Q: How does a protein grip a mostly helical surface where a few greasy side chains lie among many charged and polar ones? That is the problem posed by this site on quinol monooxygenase from Vibrio.

The target sequence is MIHLTATFHAQPGKEQELKEVLTRALEPTRNEEGCVRYQLFQDKDNACHFVFQEQFKDQQAFELHGKTEHFALLISQIDNLLECEPKLVFFDEL

The starting minibinder, 89 residues long, is GEPEPLDYELRLLRPSEDRIALHLAVDYRDAAGEERASSIVIIIDRATGEVLKARFLVPDPRALFDPKEGRPVEVPEEDLEAFARRLLQ

The predicted pose of the binder on its target:
């Protein structure tokens, strides 16, 4: 089981566009056989701050996710919307 | 075993009106015999053809497919844009 968060920060003024692009990734990712959880959250106190909470069955499922066309499109669309590099953190479940 | 390519795909994407993106995805078998995947996206200014950005899409992208070598090669992240420009030549 692969557990991670992915954090994205929009440039000021780009938060609505980033929200729309990130939201469009939800259904295609959730349709991946190996996707267990894929949730997107927007910070209540900072509209530019977004976090995915993600869970995949195993490393192969996560690599297949990273190879998908819909993920490549997402990453290519957000490149000019971000204030800084995305941050991924991987977790062990206690 | 030796790392070897199993399959590759190159896709053209249009993320915006003024940019295109090339998505290179490779399935390969690593030295331990495990099937692995490697993927990058290359973002290009449509009007000029300039590479604007190259990104790994797999969190541990130790190998990228090099069509001139016919196999995965290790490309450090700092060299990824130069690698992408070479592929487009």
């Amino acid at each position: 089981m692969i557990h991670l968060t992915a954090t994205f920060h929009a440039q000021p003024g780009k938060e609505q566009e980033l929200k729309e692009v990130l939201t469009r990734a939800l259904e295609p990712t959730r349709n991946e056989e190996g996707c267990v959880r894929y949730q997107l959250f927007q910070d209540k106190d900072n509209a530019c701050h977004f976090v995915f909470q993600e869970q995949f069955k195993d490393q192969q499922a996560f690599e297949l996710h990273g190879k998908t066309e819909h993920f490549a499109l997402l990453i290519s669309q957000i490149d000019n919307l971000l204030e800084c590099e995305p941050k991924l953190v991987f977790f062990d479940e206690l | 075993g030796e790392p070897e390519p199993l399959d590759y795909e190159l896709r053209l994407l249009r993320p915006s009106e003024d940019r295109i993106a090339l998505h290179l995805a490779v399935d390969y078998r690593d030295a331990a015999g495990e099937e692995r995947a490697s993927s990058i996206v290359i973002i290009i200014d449509r009007a000029t053809g300039e590479v604007l950005k190259a990104r790994f899409l797999v969190p541990d992208p130790r190998a990228l497919f090099d069509p001139k070598e016919g196999r995965p090669v290790e490309v450090p992240e700092e060299d990824l844009e130069a690698f992408a420009r070479r592929l487009l030549q």

A: It has to cover the nonpolar patch while offering partners to polar groups that lose contact with water. This binder presents four strands and their loops. All structures and binding effects here come from computational prediction, not from experiment.

Q: With that design as the parent, what does mutating the binder to carry Arg11→Lys + Ala37→Asn + Ser39→Leu do?

A: The calculation strongly disfavors it. In the parent, Arg11 on strand 1 forms a salt bridge with target Glu69, while on strand 3 the Ala37 backbone hydrogen-bonds to target Glu63 and Ser39 lies against target Lys67. The variant cannot be placed reliably, so its contacts are unknown. The parent stays, as it does after any disfavored step.

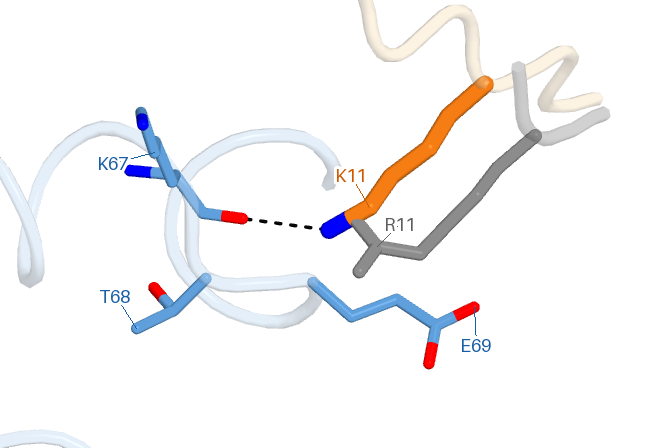
Arg11→Lys near target Lys67, Thr68 and Glu69, with the old side chain gray, the new one orange and target residues blue. Throughout, dashed lines are the polar contacts of just the one model drawn; a bond that most other predictions lack is treated as absent in the text.

Q: What about Ala21→Thr + Lys53→Ala + Val58→Tyr?

A: Predicted affinity decreases. Thr21 on strand 2 settles against target Ser76, and loop residue 58 trades target Glu63 for Phe62, Gly66 and Phe71. However, Ala53 on strand 4 loses lysine's salt bridge to target Glu85, and the binder's Arg11 salt bridge and His23 hydrogen bond also disappear. The added packing apparently cannot repay those polar losses.

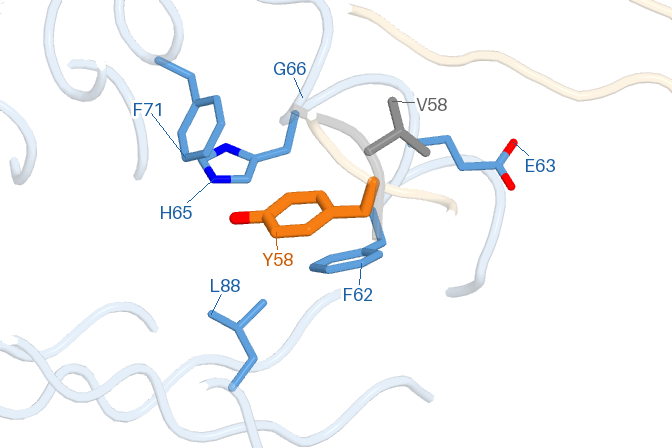
Val58→Tyr with target residues including Phe62, Glu63, Gly66 and Phe71.

Q: And Ala21→Leu + Val58→Ile?

A: This is a much poorer predicted binder, with no dependable docking geometry. Ala21 only grazes target Ser76 in the parent, and Val58 rests on target Glu63. Both side chains grow, so crowding is possible, but no contacts establish it.

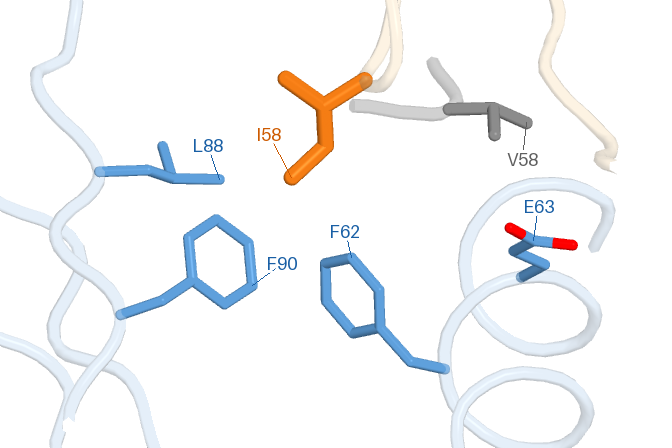
Val58→Ile with target Phe62, Glu63, Leu88 and Phe90.

Q: How does Ala21→Met + Lys53→Gly + Arg55→Leu fare?

A: Predicted affinity falls sharply, and the binder's position becomes uncertain. Lys53 and Arg55 on strand 4 both pair with target Glu85 in the parent. Neither replacement carries a charge, which plausibly matters, though the larger Met21 may contribute too.

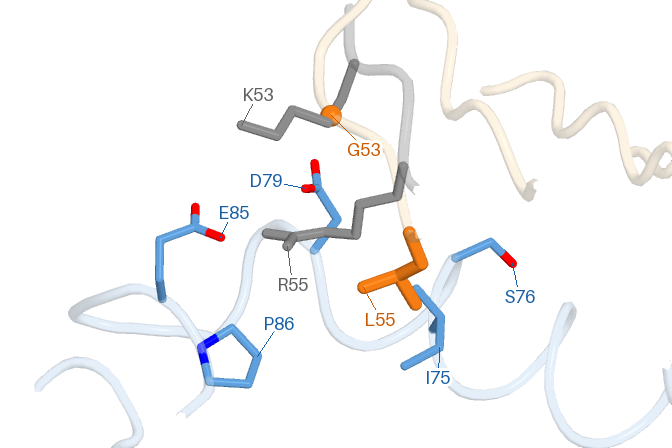
Arg55→Leu + Lys53→Gly laid onto the parent's pose, near target Ile75, Asp79 and Glu85.

Q: What happens with His23→Phe + Leu24→Asn + Leu57→Tyr?

A: The calculation heavily disfavors it, and no credible complex emerges. His23 on strand 2 hydrogen-bonds to the backbone of target Lys67, which a phenylalanine side chain cannot do. Leu57 on strand 4 covers target Phe71, Ala72 and Ile75, a nonpolar patch that may suit a hydroxyl poorly. Leu24 makes no consistent contact with the target.

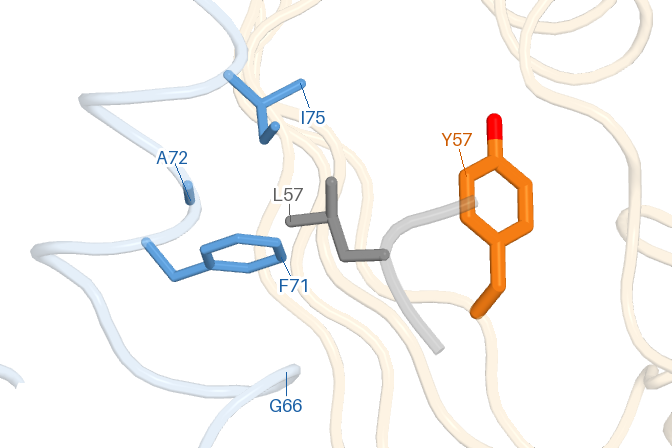
Leu57→Tyr superimposed on the parent's pose, beside target Gly66, Phe71, Ala72 and Ile75.

Q: What about Glu50→Arg + Leu57→Phe?

A: The modelled interaction gets stronger, and this becomes the parent. Phe57 keeps target Phe71 and Ile75 but leaves Ala72, while binder Val41 now reaches target Ala72 and Ile75. Binder Ala37 gains target Lys67, and binder Leu13 loses target Leu73. Loop position 50 makes no lasting contact either way, so the ring is the likelier cause, although the step does not isolate it.

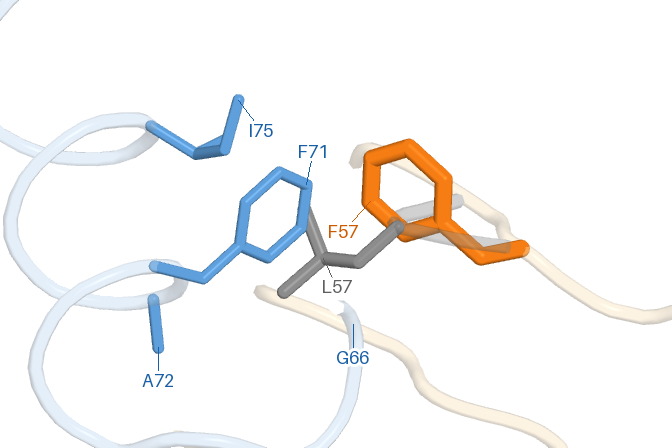
Leu57→Phe with target Gly66, Phe71, Ala72 and Ile75.

Q: And Val41→Ile + Val58→Thr + Leu64→Ile?

A: Predicted affinity increases, and all three mutations pass into the new parent. On strand 3, Ile41 retains valine's contacts with target Ala72 and Ile75 and adds target Phe71. Its extra carbon may fill a nonpolar gap. Loop positions 58 and 64 have no persistent contact before or after, but indirect effects remain possible.

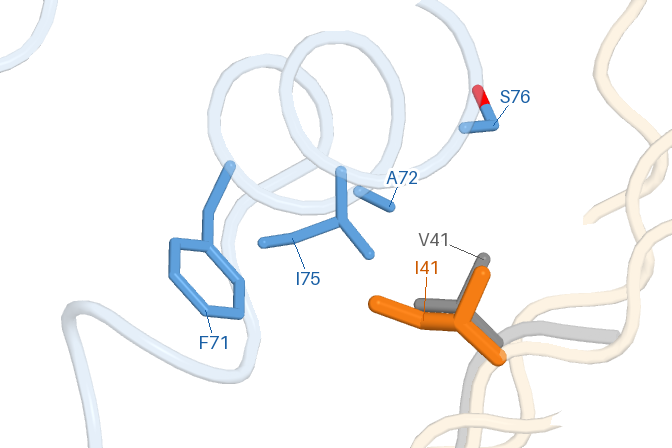
Val41→Ile with target Phe71, Ala72, Ile75 and Ser76.

Q: What does Leu13→Glu + Arg55→Pro + Phe57→Tyr do?

A: The modelled interaction gets far weaker. Leu13 on strand 1 lies across target Glu69, Ala72 and Leu73, whereas Glu13 puts a negative charge near that glutamate. Pro55 gives up the bridge to target Glu85 and may distort its strand. Tyr57 keeps target Phe71 but loses target Ile75.

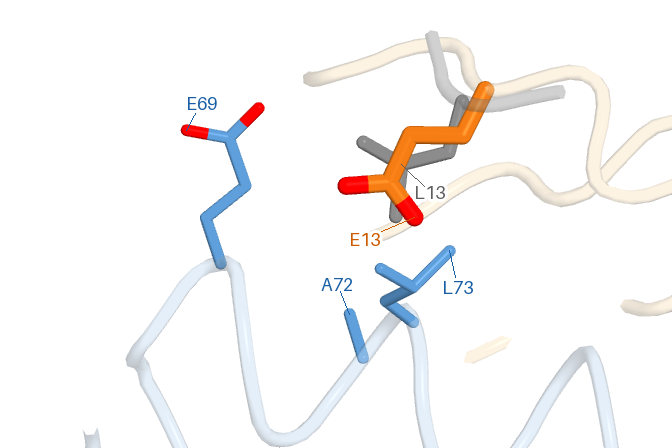
Leu13→Glu with target Glu69, Ala72 and Leu73.

Q: How about Pro15→His + Ala25→Tyr + Ser38→Ala?

A: It is strongly disfavored by the calculation. In its loop, His15 still touches target Ser76 and Gln77, exchanging a backbone hydrogen bond to Gln77 for a bond to Ser76. Tyr25 on strand 2 still meets target Lys67, and Ala38 on strand 3 loses only a glancing touch there. These modest changes do not explain so large a drop.

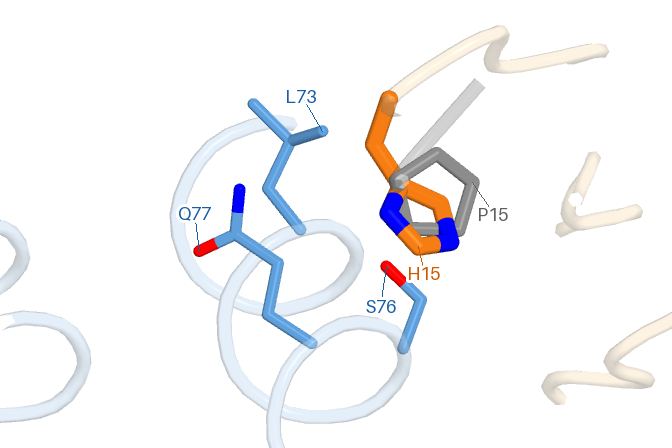
Pro15→His with target Leu73, Ser76 and Gln77.

Q: What follows from Ile40→Tyr + Phe56→Asn?

A: Predicted affinity drops steeply, leaving no trustworthy bound arrangement. Neither Ile40 on strand 3 nor Phe56 on strand 4 consistently touches the target. These hydrophobic residues may instead support the binder's own fold.

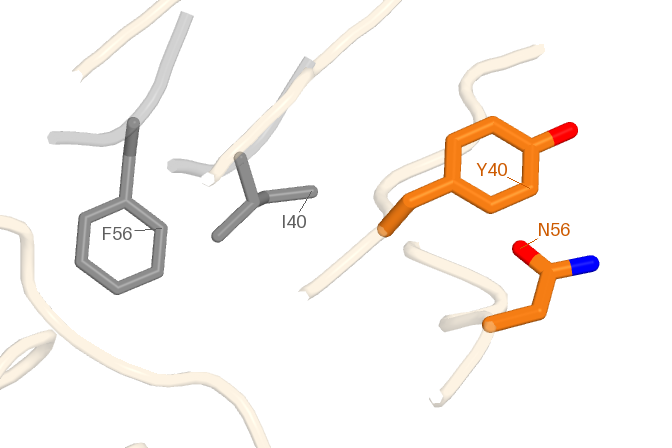
Ile40→Tyr + Phe56→Asn laid onto the parent's pose, with no target residue close enough to draw.

Q: And Asp27→Tyr + Ala37→Arg?

A: The variant is a far poorer predicted binder, and its placement is unresolved. Asp27 on strand 2 pairs with target Lys67, and Ala37 sits against that same lysine. Removing a negative partner while adding a bulky positive neighbor could make this spot repulsive.

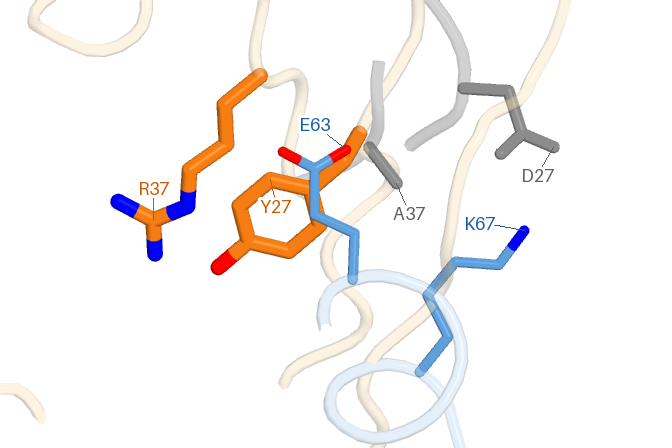
Ala37→Arg + Asp27→Tyr overlaid on the parent's pose, near target Glu63 and Lys67.

Q: How does Ala37→Ser + Arg55→Val + Phe57→Val turn out?

A: The modelled interaction gets much weaker, and the binder shifts on the target. Ser37 keeps the backbone hydrogen bond to target Glu63. Val55 still touches target Ile75 but cannot pair with Glu85, and Val57 leaves target Ile75, touching Gly66 and Phe71. Shortening both side chains probably loosens strand 4's hold.

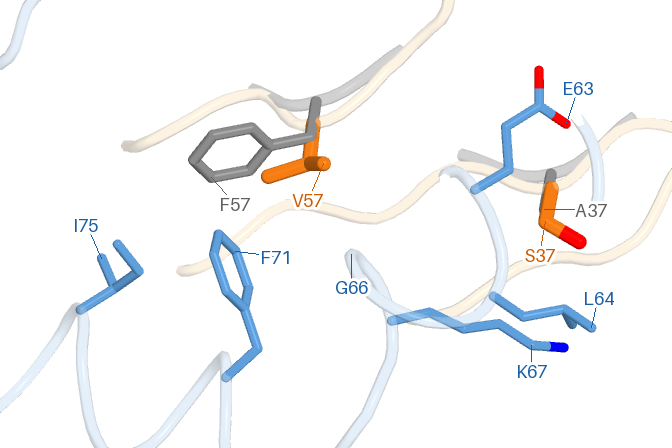
Ala37→Ser + Phe57→Val with target residues including Glu63, Lys67, Phe71 and Ile75.

Q: What about Arg36→Tyr + Ala37→Asn?

A: The calculation disfavors it by a wide margin and finds no reliable complex. These strand 3 neighbors both hold target Glu63 in the parent, Arg36 through its charge and Ala37 through its backbone. Tyrosine cannot supply the salt bridge, but the two mutations' effects cannot be separated.

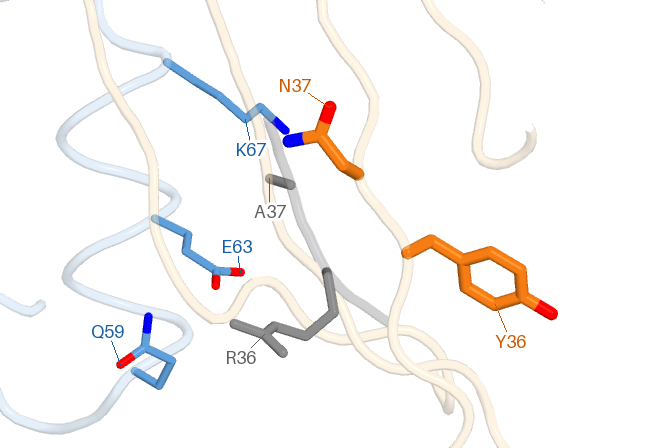
Ala37→Asn + Arg36→Tyr laid onto the parent's pose, near target Gln59, Glu63 and Lys67.

Q: And Arg19→Gly + His23→Phe + Phe57→Met?

A: Predicted affinity decreases greatly, with no clear binding mode. On strand 2, the parent's Arg19 pairs with target Asp79, and its His23 now hydrogen-bonds to the backbone of target Gly66. Neither new side chain can do the same, and flexible methionine may cover the nonpolar patch less well than the ring.

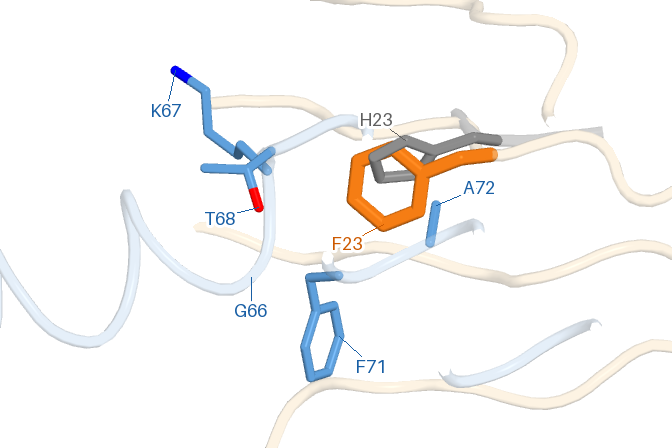
His23→Phe overlaid on the parent's pose, near target Gly66, Lys67, Phe71 and Ala72.

Q: What does Leu13→Phe + Ala37→Val + Ile41→Leu do?

A: It gives a poorer predicted binder. Phe13 and Val37 keep their predecessors' partners, but Leu41 exchanges target Phe71 for Ser76. Hydrogen bonds from binder Pro15 and Ser39 also vanish. Leucine and isoleucine are the same size, so branching may matter at 41, though added bulk at the other positions could contribute.

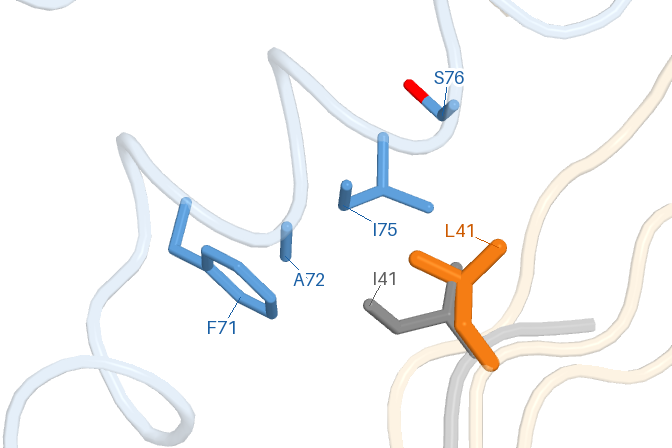
Ile41→Leu with target Phe71, Ala72, Ile75 and Ser76.

Q: How about Arg36→Leu + Ser38→Asp?

A: The modelled interaction gets weaker. Leu36 merely brushes target Glu63, and Asp38, like serine, hardly reaches target Lys67. Binder Arg11 gains a salt bridge to target Glu69, but that seemingly fails to offset losing Arg36's bridge and His23's hydrogen bond.

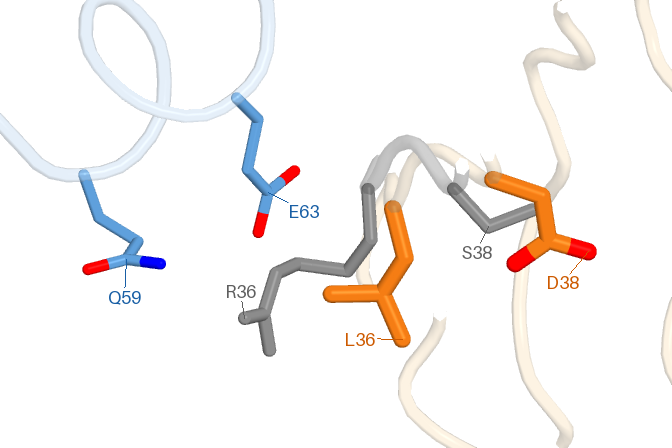
Arg36→Leu + Ser38→Asp with target Gln59 and Glu63.

Q: What happens with Ile43→Asn + Phe57→Ser?

A: Predicted affinity decreases. Ile43 on strand 3 rests on target Ser76 and Asp79, while Asn43 hydrogen-bonds to that serine's backbone but leaves the aspartate. Binder Arg55 replaces Arg19 as that aspartate's salt-bridge partner. Ser57 loses target Ile75, and the new polar bonds probably cannot replace the lost nonpolar cover.

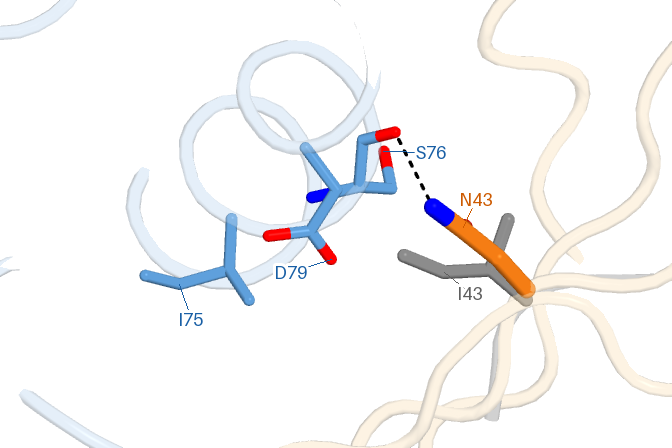
Ile43→Asn with target Ile75, Ser76 and Asp79.

Q: And Leu13→Phe + Pro15→Ala + Ile43→Glu?

A: This step is disfavored by the calculation. Phe13 swaps target Glu69 for Ser76, and Ala15 keeps the backbone bond to target Gln77. Charge looks the likelier problem: Glu43 sits close to target Asp79, which loses its bridge to binder Arg19, and binder Glu9 approaches target Glu69.

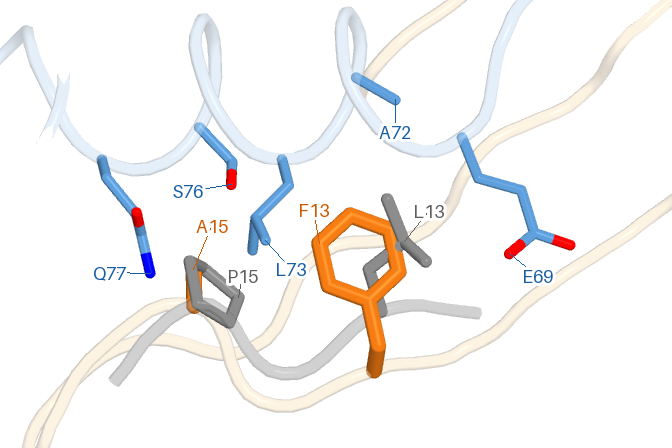
Leu13→Phe + Pro15→Ala with target Glu69, Ala72, Leu73, Ser76 and Gln77.

Q: How does Arg19→Thr + Ile41→Val + Lys53→Thr fare?

A: It is a poorer predicted binder. The threonines forfeit salt bridges to target Asp79 and Glu85, and Val41 no longer reaches target Phe71. Any of these losses could contribute.

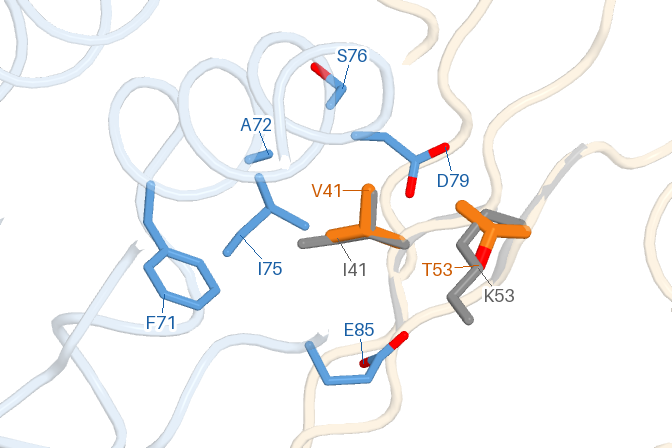
Ile41→Val + Lys53→Thr with target residues including Phe71, Ile75, Asp79 and Glu85.

Q: Which design is best overall?

A: The one carrying Val41→Ile + Glu50→Arg + Leu57→Phe + Val58→Thr + Leu64→Ile. It is a far better predicted binder than the start, and its interface is modelled with confidence.

Its sequence is GEPEPLDYELRLLRPSEDRIALHLAVDYRDAAGEERASSIIIIIDRATGRVLKARFFTPDPRAIFDPKEGRPVEVPEEDLEAFARRLLQ

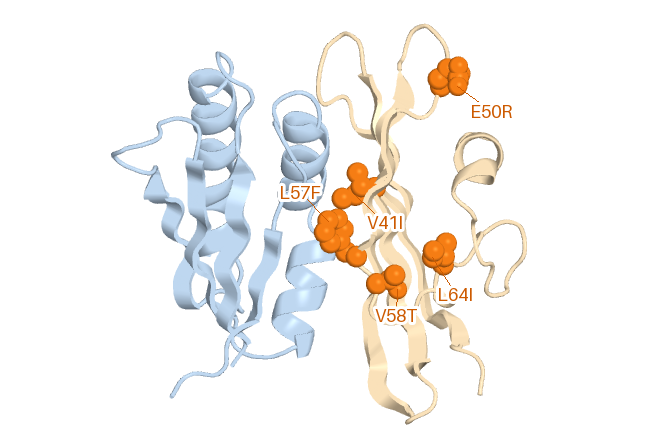
The final complex, with the target pale blue, the binder pale orange and the side chains that differ from the start as orange spheres.

Q: What does this target want from a binder?

A: The predictions favor a well-fitted nonpolar center, with binder Ile41 and Phe57 over target Phe71 and Ile75, flanked by binder Leu13 and Ile43. Around it they favor complementary charges: binder Arg19 for target Asp79, Arg36 for target Glu63, Lys53 and Arg55 for target Glu85, and Asp27 for target Lys67. Binder His23 and Ser39 add hydrogen bonds to the target's backbone, while Pro15 and Ala37 bond through their own backbones.

They disfavor removing those charges, placing acids at binder positions 13 or 43, enlarging the alanines at 21, 25 or 37, and putting polar groups at 24, 40, 56 or 57. Every step changes several residues, so these preferences are inferred from combinations.